# Fitting an antibody around a carrier protein loop

A proline sits in a loop of a carrier domain-containing protein from Methylotenera sp., just after a glycine, a leucine and a threonine. That loop and the helix end before it form the main site for the antibody Fv designed here. All the structures and binding effects that follow come from computation, and none has been measured.

Target sequence: MGLDIIEFVMAAEKEFGLQLPDNEVSFITTVGEFTNLIHQKLLAKYGLTPCPSNDAVFDKIKALLVKEQGLSASEIQRTSRFVQDLQMD

Starting antibody: VH: QVQLVQSGAEVKKPGASVKVSCKASGYTFGISSTSWVRQAPGQGIEWMGWIFTDNGLTNYAQKVQGRVTMTTDRSTSTAYMDLRSLRSDDTAVYYCARETETYDYSSGTYKYEEVWGQGTTVTVSS VL: DVVMTQSPLSLPVTLGQPASISCRSSQSAKEFLRDIAKNWFQQRPGQSPRRLIYKLSNRDSGVPDRFSGSGSGTDFTLKISRVEAEDVGFYYCMQTQEPPRTFGGGTKVEIK

A model of the two together, with the target as the first chain:
Amino acid sequence: MGLDIIEFVMAAEKEFGLQLPDNEVSFITTVGEFTNLIHQKLLAKYGLTPCPSNDAVFDKIKALLVKEQGLSASEIQRTSRFVQDLQMD
Amino acid sequence: QVQLVQSGAEVKKPGASVKVSCKASGYTFGISSTSWVRQAPGQGIEWMGWIFTDNGLTNYAQKVQGRVTMTTDRSTSTAYMDLRSLRSDDTAVYYCARETETYDYSSGTYKYEEVWGQGTTVTVSS
Amino acid sequence: DVVMTQSPLSLPVTLGQPASISCRSSQSAKEFLRDIAKNWFQQRPGQSPRRLIYKLSNRDSGVPDRFSGSGSGTDFTLKISRVEAEDVGFYYCMQTQEPPRTFGGGTKVEIK
Repeated sequence: MGLDIIEFVMAAEKEFGLQLPDNEVSFITTVGEFTNLIHQKLLAKYGLTPCPSNDAVFDKIKALLVKEQGLSASEIQRTSRFVQDLQMD
Repeated sequence: QVQLVQSGAEVKKPGASVKVSCKASGYTFGISSTSWVRQAPGQGIEWMGWIFTDNGLTNYAQKVQGRVTMTTDRSTSTAYMDLRSLRSDDTAVYYCARETETYDYSSGTYKYEEVWGQGTTVTVSS
Repeated sequence: DVVMTQSPLSLPVTLGQPASISCRSSQSAKEFLRDIAKNWFQQRPGQSPRRLIYKLSNRDSGVPDRFSGSGSGTDFTLKISRVEAEDVGFYYCMQTQEPPRTFGGGTKVEIK
């Protein structure tokens, strides 16, 4: 993984209070896939409440990408690929 | 409305196992999980763990980790809690509780509902 | 484990009057869970527990609007605006901010 992606994953670990091992993240290419991983880990750790919905997790991930990587919210979709579409390396 | 009916009371000796069932009636959409808690005589409520209905994902309290297995049978809408290596301090009323998350299209928000079983008394004595 | 401390342990109330129960958690929640990992349960005599409030202030299905939850940080409160005879029983706070989920020790509400 490139430095931008490593820094983003570390920011997400801090934001959500999760551990994201390299073997679980290395196959993820889109924002939607990452959202689903985070949501699944939050459900597994905290349960249905207080866990945010998948949509709410996506919104938080989008906000984190805007804040940490300087992206515009309009360019971030669930189908956006971190490397090819968002230019993260 | 969902109702939860638990299996009947059990009397066990130390070292035995108990399997408590929790059958849901009624239909629900959305994501659901079943939690298990227990309440020792004259005491408060202790959380034991949960299981998600669709994927079988579990989370167990450390105090019972290694002795508990939670499962679901989707064909009968029944959740199970199997507690092994029973001790006298496992004597309690065991409750299941089912939580459901549903999307409410009229409000555009998620709605949460939790229902409880009637309880199953498990007595562990020599 | 997160320890949930309730007060008072016993709360004699007059019908029609307000009641308030406090709960304190032994540690702060992570920022994304801050105040929404707070819950309240009722257990009437001889009955199963019932969730009243989830995510700090949301009433569960079928819970009367005389019940409300509020708070911030480590402190949160259940209020009953006008106590009714059916409100007798035990009340428990519960946290979902850090596994394992833990309940407070309970508050007995009774009519004086």

Antibody residues are marked heavy or light and numbered sequentially along each chain. At the start, light-chain side chains surround the target's Pro50, heavy-chain side chains gather at its Leu48, and both chains make hydrogen bonds to the Thr49 between them.

## Around target Thr49 and Pro50

Round 1 pairs heavy L57I with light R101Y, and is predicted to destabilize the complex severely. Heavy Leu57 only grazes target Ala44, but light Arg101, in CDR-L3, donates hydrogen bonds to the backbone of target Tyr46 and Thr49. Tyrosine probably cannot reproduce them, though the variant has no reliable pose to inspect. The starting design remains the current lead.

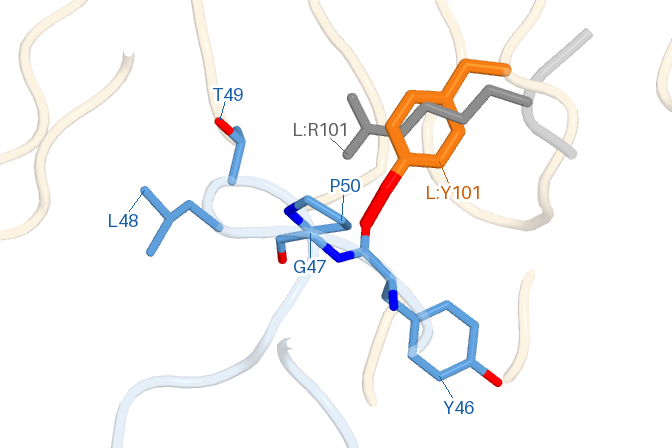
Light R101Y beside target Tyr46 through Pro50, with the old side chain in gray, the new one in orange and target residues in blue. Here and below, any dashes link polar atoms that lie close in one sampled model; the text goes by what most predictions agree on, which may be fewer bonds.

In round 2, heavy Y112S and light L33S make the antibody far less likely to bind, by the model. Heavy Tyr112 rests on target Thr49, and light Leu33 on target Tyr46 and Pro50. Small, polar serines offer much less packing surface, which may be why no dependable pose emerges. Both are dropped.

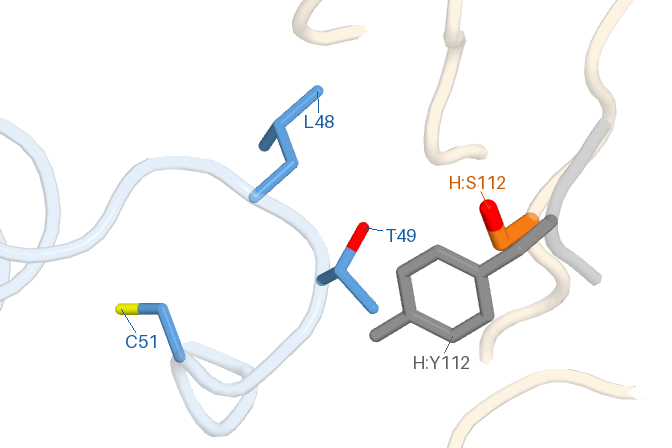
Heavy Y112S with target Leu48, Thr49 and Cys51.

Round 3 combines heavy L57I with light I36D and is computed to be favorable. In CDR-H2, heavy Ile57 settles against target Ala44, perhaps because it branches closer to the backbone than leucine. In CDR-L1, light Asp36 gives up isoleucine's packing on target Pro50 and just brushes Thr49. Either swap could be responsible, and both enter the current lead. The result also points to light R101Y as the likelier problem in round 1.

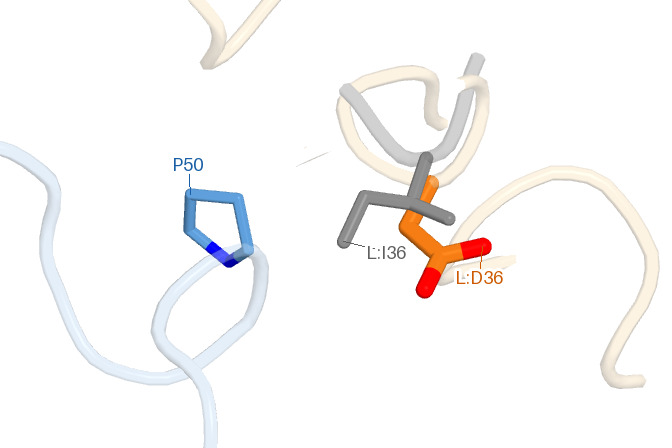
Light I36D next to target Pro50.

## The light chain at target Phe16 and Tyr46

Light K30F and L33G, in round 4, are expected to reduce affinity. Light Lys30 lies against target Gly17, whereas phenylalanine finds no steady partner. Glycine at light 33 keeps only a trace of leucine's contact with target Pro50. Light Arg34 picks up packing and a hydrogen bond at target Tyr46 as light Phe32 leaves that ring, but this apparently does not compensate, and the lead stands.

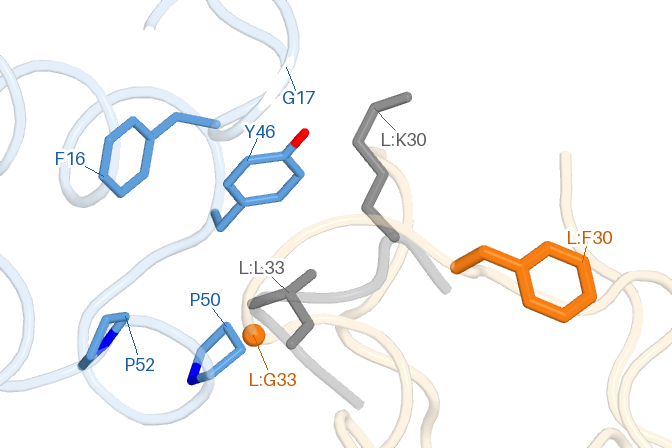
Light L33G and K30F among target Phe16, Gly17, Tyr46, Pro50 and Pro52.

Round 5 tries heavy S33A with light F32D, a pair computed to be highly unfavorable. Heavy Ser33 hardly reaches target Leu48, while light Phe32 nestles among target Phe16, Leu42, Tyr46 and Pro52. Putting a charge in that hydrophobic patch is the likelier cause, although no trustworthy pose is available to check. Neither swap stays.

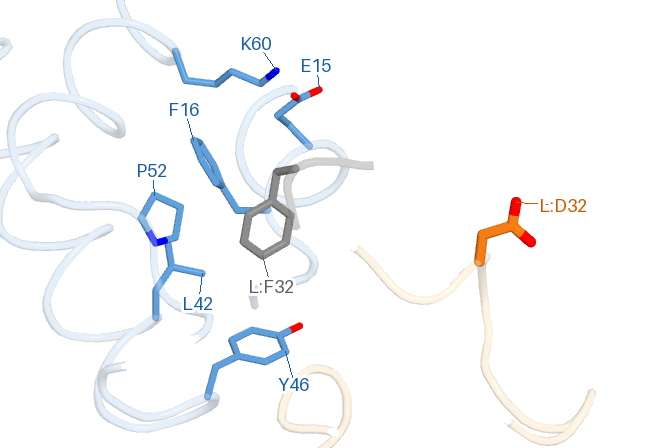
Light F32D, laid onto the earlier design's pose, near target Phe16, Leu42, Tyr46, Pro52 and Lys60.

Round 6 makes a single swap, light P99V, which is predicted to stabilize the complex. The CDR-L3 proline presses on target Lys45 and Tyr46, while valine only skims Lys45. Elsewhere, light Phe32 loses target Tyr46 and heavy Glu101 gains target Ser53. These contacts do not readily explain the gain, though removing proline's backbone constraint may let the antibody settle differently. Valine joins the current lead.

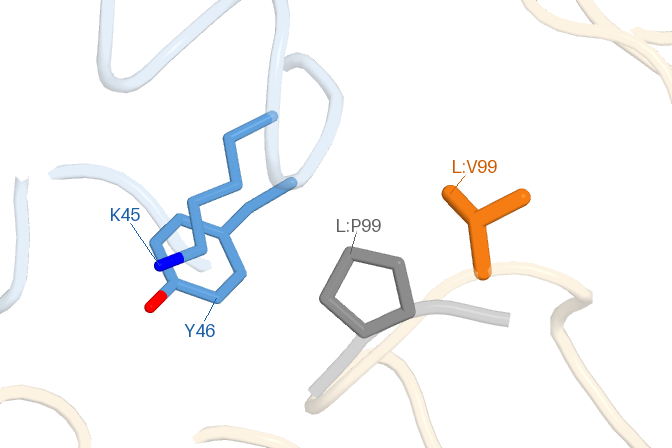
Light P99V beside target Lys45 and Tyr46.

With light L33G and R101S, round 7 is expected to hurt badly. The swaps remove the leucine that covers target Tyr46 and Pro50 and the arginine that bonds to the Tyr46 backbone. Both replacements are probably too short to do those jobs. The model cannot place the variant with confidence, and it is set aside.

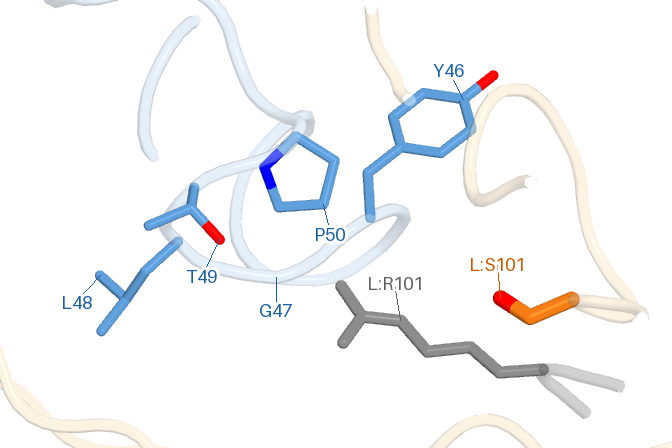
Light R101S with the target stretch from Tyr46 to Pro50.

## CDR-H2 and the end of the helix

Round 8 introduces heavy F52W and light T96W, and binding becomes much less likely, by the model. Heavy Phe52 fits against target Leu43, Gly47 and Leu48, and light Thr96 against target Pro50. Tryptophan may be too bulky at either site, but without a credible pose that remains a guess. The lead keeps its smaller residues.

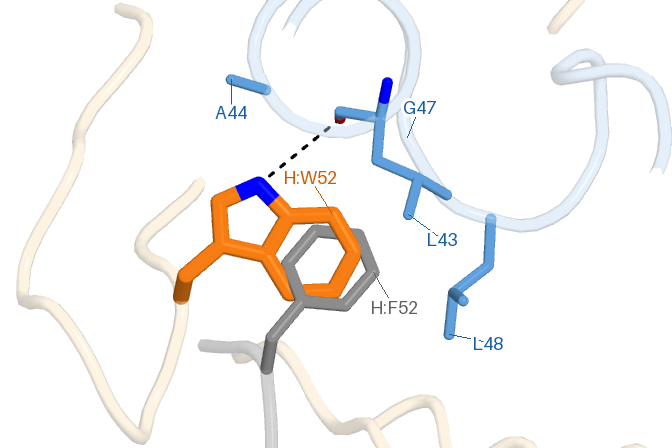
Heavy F52W near target Leu43, Ala44, Gly47 and Leu48.

Heavy N55P and light A37H, in round 9, are predicted to destabilize the complex greatly. Heavy Asn55 hydrogen-bonds to target Gln40, which proline, lacking a polar side chain, merely brushes. Light 37 stays at the fringe of target Pro50. Heavy Tyr112 and light Phe32 gain some packing, but the losses include light Lys55's bond to the target Cys51 backbone and heavy Glu101's contact with target Ser53. The disturbance seems to spread across the interface, and the pair is discarded.

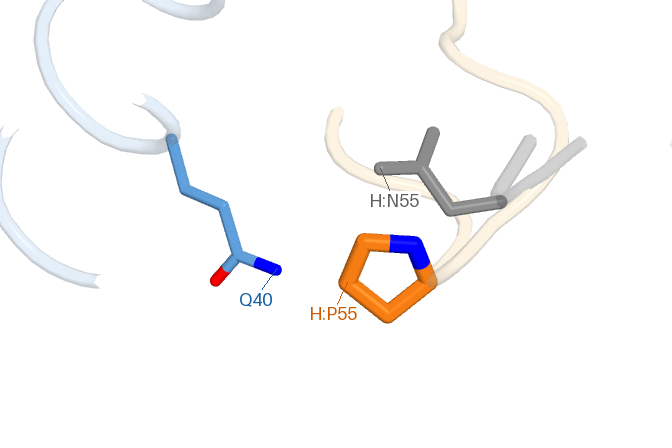
Heavy N55P beside target Gln40.

## CDR-H3 and the flanks of the site

Round 10 tests heavy E99D alone and leaves predicted affinity about the same. Heavy Glu99 lies against target Leu48 and Thr49, bonding to both the side chain and the backbone of the threonine. The shorter aspartate keeps the Leu48 contact and the side-chain bond, which appear to be enough. With no clear gain, glutamate stays.

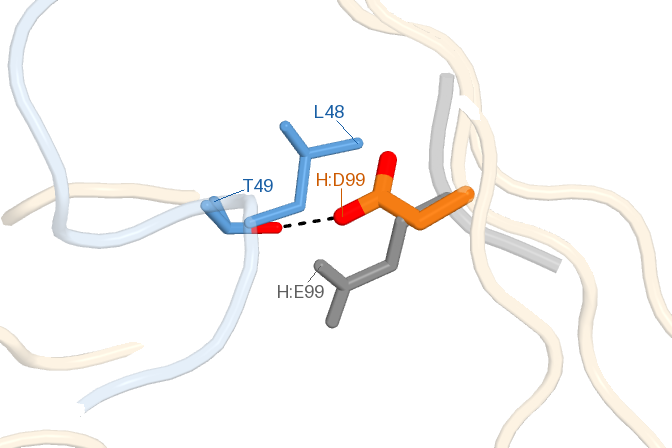
Heavy E99D with target Leu48 and Thr49.

In round 11, heavy T102I and light K30H are expected to enhance affinity. Heavy 102 has no steady target contact before or after. Light Lys30 has none in the current lead either, but histidine meets target Gly17, where the absence of a side chain may suit a flat ring. Heavy Tyr112 also gains target Leu48. An indirect effect of the isoleucine on CDR-H3 is possible, so neither swap gets sole credit, and both carry forward.

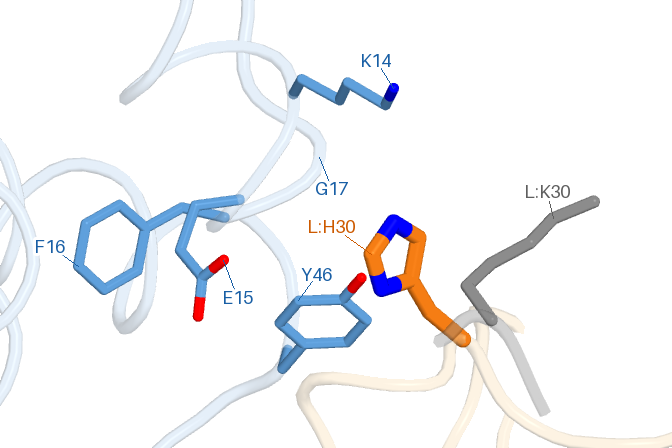
Light K30H near target Lys14 through Gly17, and Tyr46.

Round 12 brings heavy I31R and light L33F, computed together to be very unfavorable. In CDR-H1, arginine keeps isoleucine's contacts with target Leu43 and Leu48, but brings a charge to those nonpolar residues. Phenylalanine keeps target Tyr46 and Pro50 and adds Cys51. Meanwhile, heavy Tyr110 loses its packing and hydrogen bond at target Asp55, and heavy Glu101 leaves target Leu48. The larger side chains may shift the fit, and neither is kept.

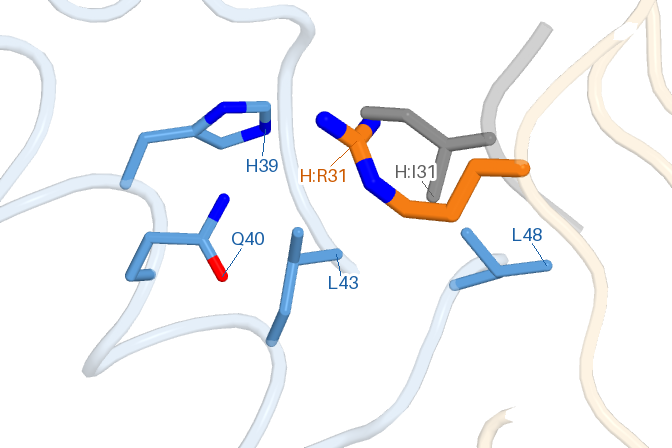
Heavy I31R among target His39, Gln40, Leu43 and Leu48.

Heavy Y112L and light L33V follow in round 13 and are expected to hurt. Heavy Leu112 retains tyrosine's contact with target Leu48 and adds Thr49, while light Val33 still meets target Tyr46 and Pro50. The contacts do not explain the decline, though smaller side chains might fill the same spaces less snugly. The lead is unchanged.

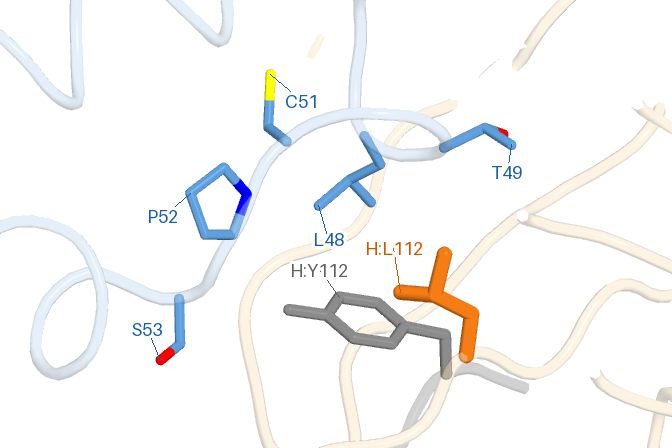
Heavy Y112L beside target Leu48, Thr49, Cys51, Pro52 and Ser53.

## The turn from target Tyr46 to Thr49

For round 14, heavy I31F with light R101Q, the expected result is sharply reduced affinity. Phenylalanine preserves the packing on target Leu43 and Leu48, but glutamine, shorter than arginine and neutral, loses the backbone bond to target Tyr46. Hydrogen bonds to target Asp55 and Cys51 disappear too, while light Tyr54 gains target Thr49. Losing the arginine is a plausible cause, though the added bulk at heavy 31 could contribute. Both swaps are rejected.

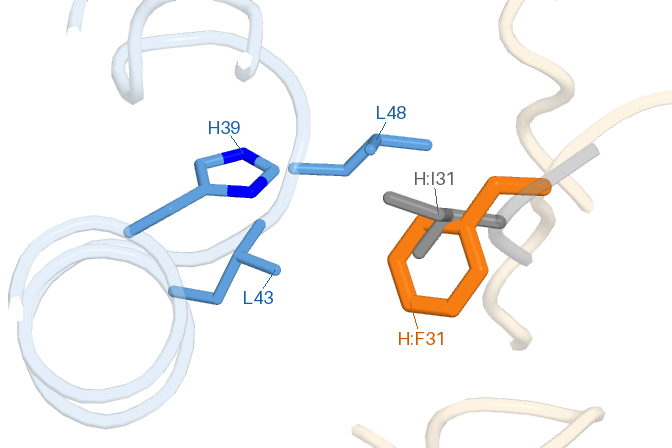
Heavy I31F with target His39, Leu43 and Leu48.

Round 15 combines heavy E99D with light D36N and is computed to be roughly neutral. Heavy Asp99 again holds target Leu48 and the Thr49 side chain while losing the backbone bond. Light Asp36, which now rests on target Pro50, becomes an asparagine that scarcely reaches it, and light Tyr54 gains target Thr49. The charge at light 36 seems dispensable, but the current lead stays as it is.

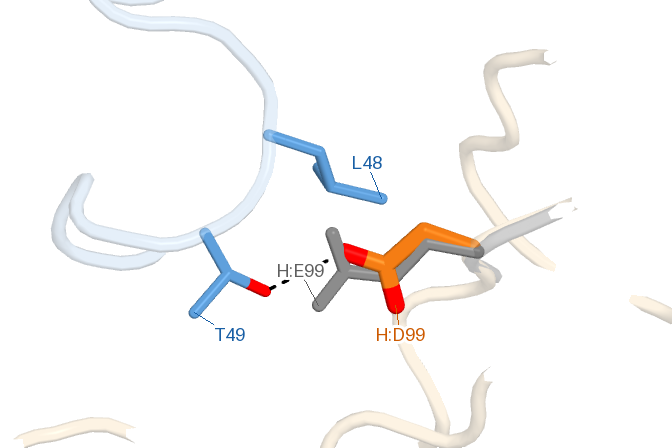
Heavy E99D next to target Leu48 and Thr49.

Round 16, heavy W50Q, is predicted to destabilize the complex strongly. The CDR-H2 tryptophan spreads across target Lys45, Tyr46 and Gly47, while glutamine makes only glancing contact with Leu43 and Gly47. Heavy Phe52 also loses target Leu48, and new packing at Thr49 does not make up for it. This swap stands alone, so the loss traces to heavy 50, probably to the missing broad ring. Tryptophan stays.

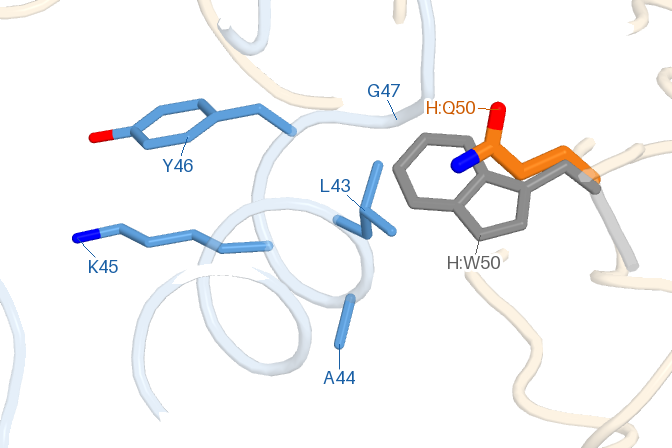
Heavy W50Q along target Leu43 through Gly47.

## What this site wants from a binder

The best design is the lead from round 11, carrying heavy L57I and T102I with light K30H, I36D and P99V. By the model, it is far more likely to bind than the starting antibody, and its interface is predicted with confidence.

Final antibody: VH: QVQLVQSGAEVKKPGASVKVSCKASGYTFGISSTSWVRQAPGQGIEWMGWIFTDNGITNYAQKVQGRVTMTTDRSTSTAYMDLRSLRSDDTAVYYCARETEIYDYSSGTYKYEEVWGQGTTVTVSS VL: DVVMTQSPLSLPVTLGQPASISCRSSQSAHEFLRDDAKNWFQQRPGQSPRRLIYKLSNRDSGVPDRFSGSGSGTDFTLKISRVEAEDVGFYYCMQTQEVPRTFGGGTKVEIK

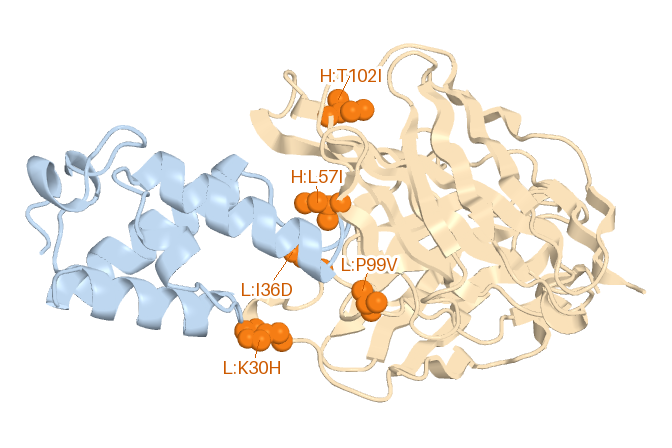
The whole final complex, with the target in pale blue, the antibody in pale orange and the side chains that differ from the start as orange spheres.

The predictions favor a broad aromatic ring at heavy 50, where the target's helix ends. They also favor hydrophobic cover from heavy Ile31 and Phe52 over target Leu43 and Leu48, light Phe32 by target Phe16 and Leu42, and light Leu33 across target Tyr46 and Pro50. The evidence for these neighbors is less direct, since each is changed only alongside another swap.

Hydrogen bonds complete the modelled interface. Light Arg101 reaches the backbone of target Tyr46, and every variant lacking it fares far worse. Heavy 99 accepts either acidic side chain at target Thr49, while light Lys55 and heavy Tyr110 bond to target Cys51 and Asp55, respectively.

The predicted gains come from modest swaps, mostly around the edges, with valine at light 99 the only one shown to help on its own. In the center, the predictions favor keeping side chains at their present size, and avoiding glycine, serine, extra bulk or new charges against the target's nonpolar patches.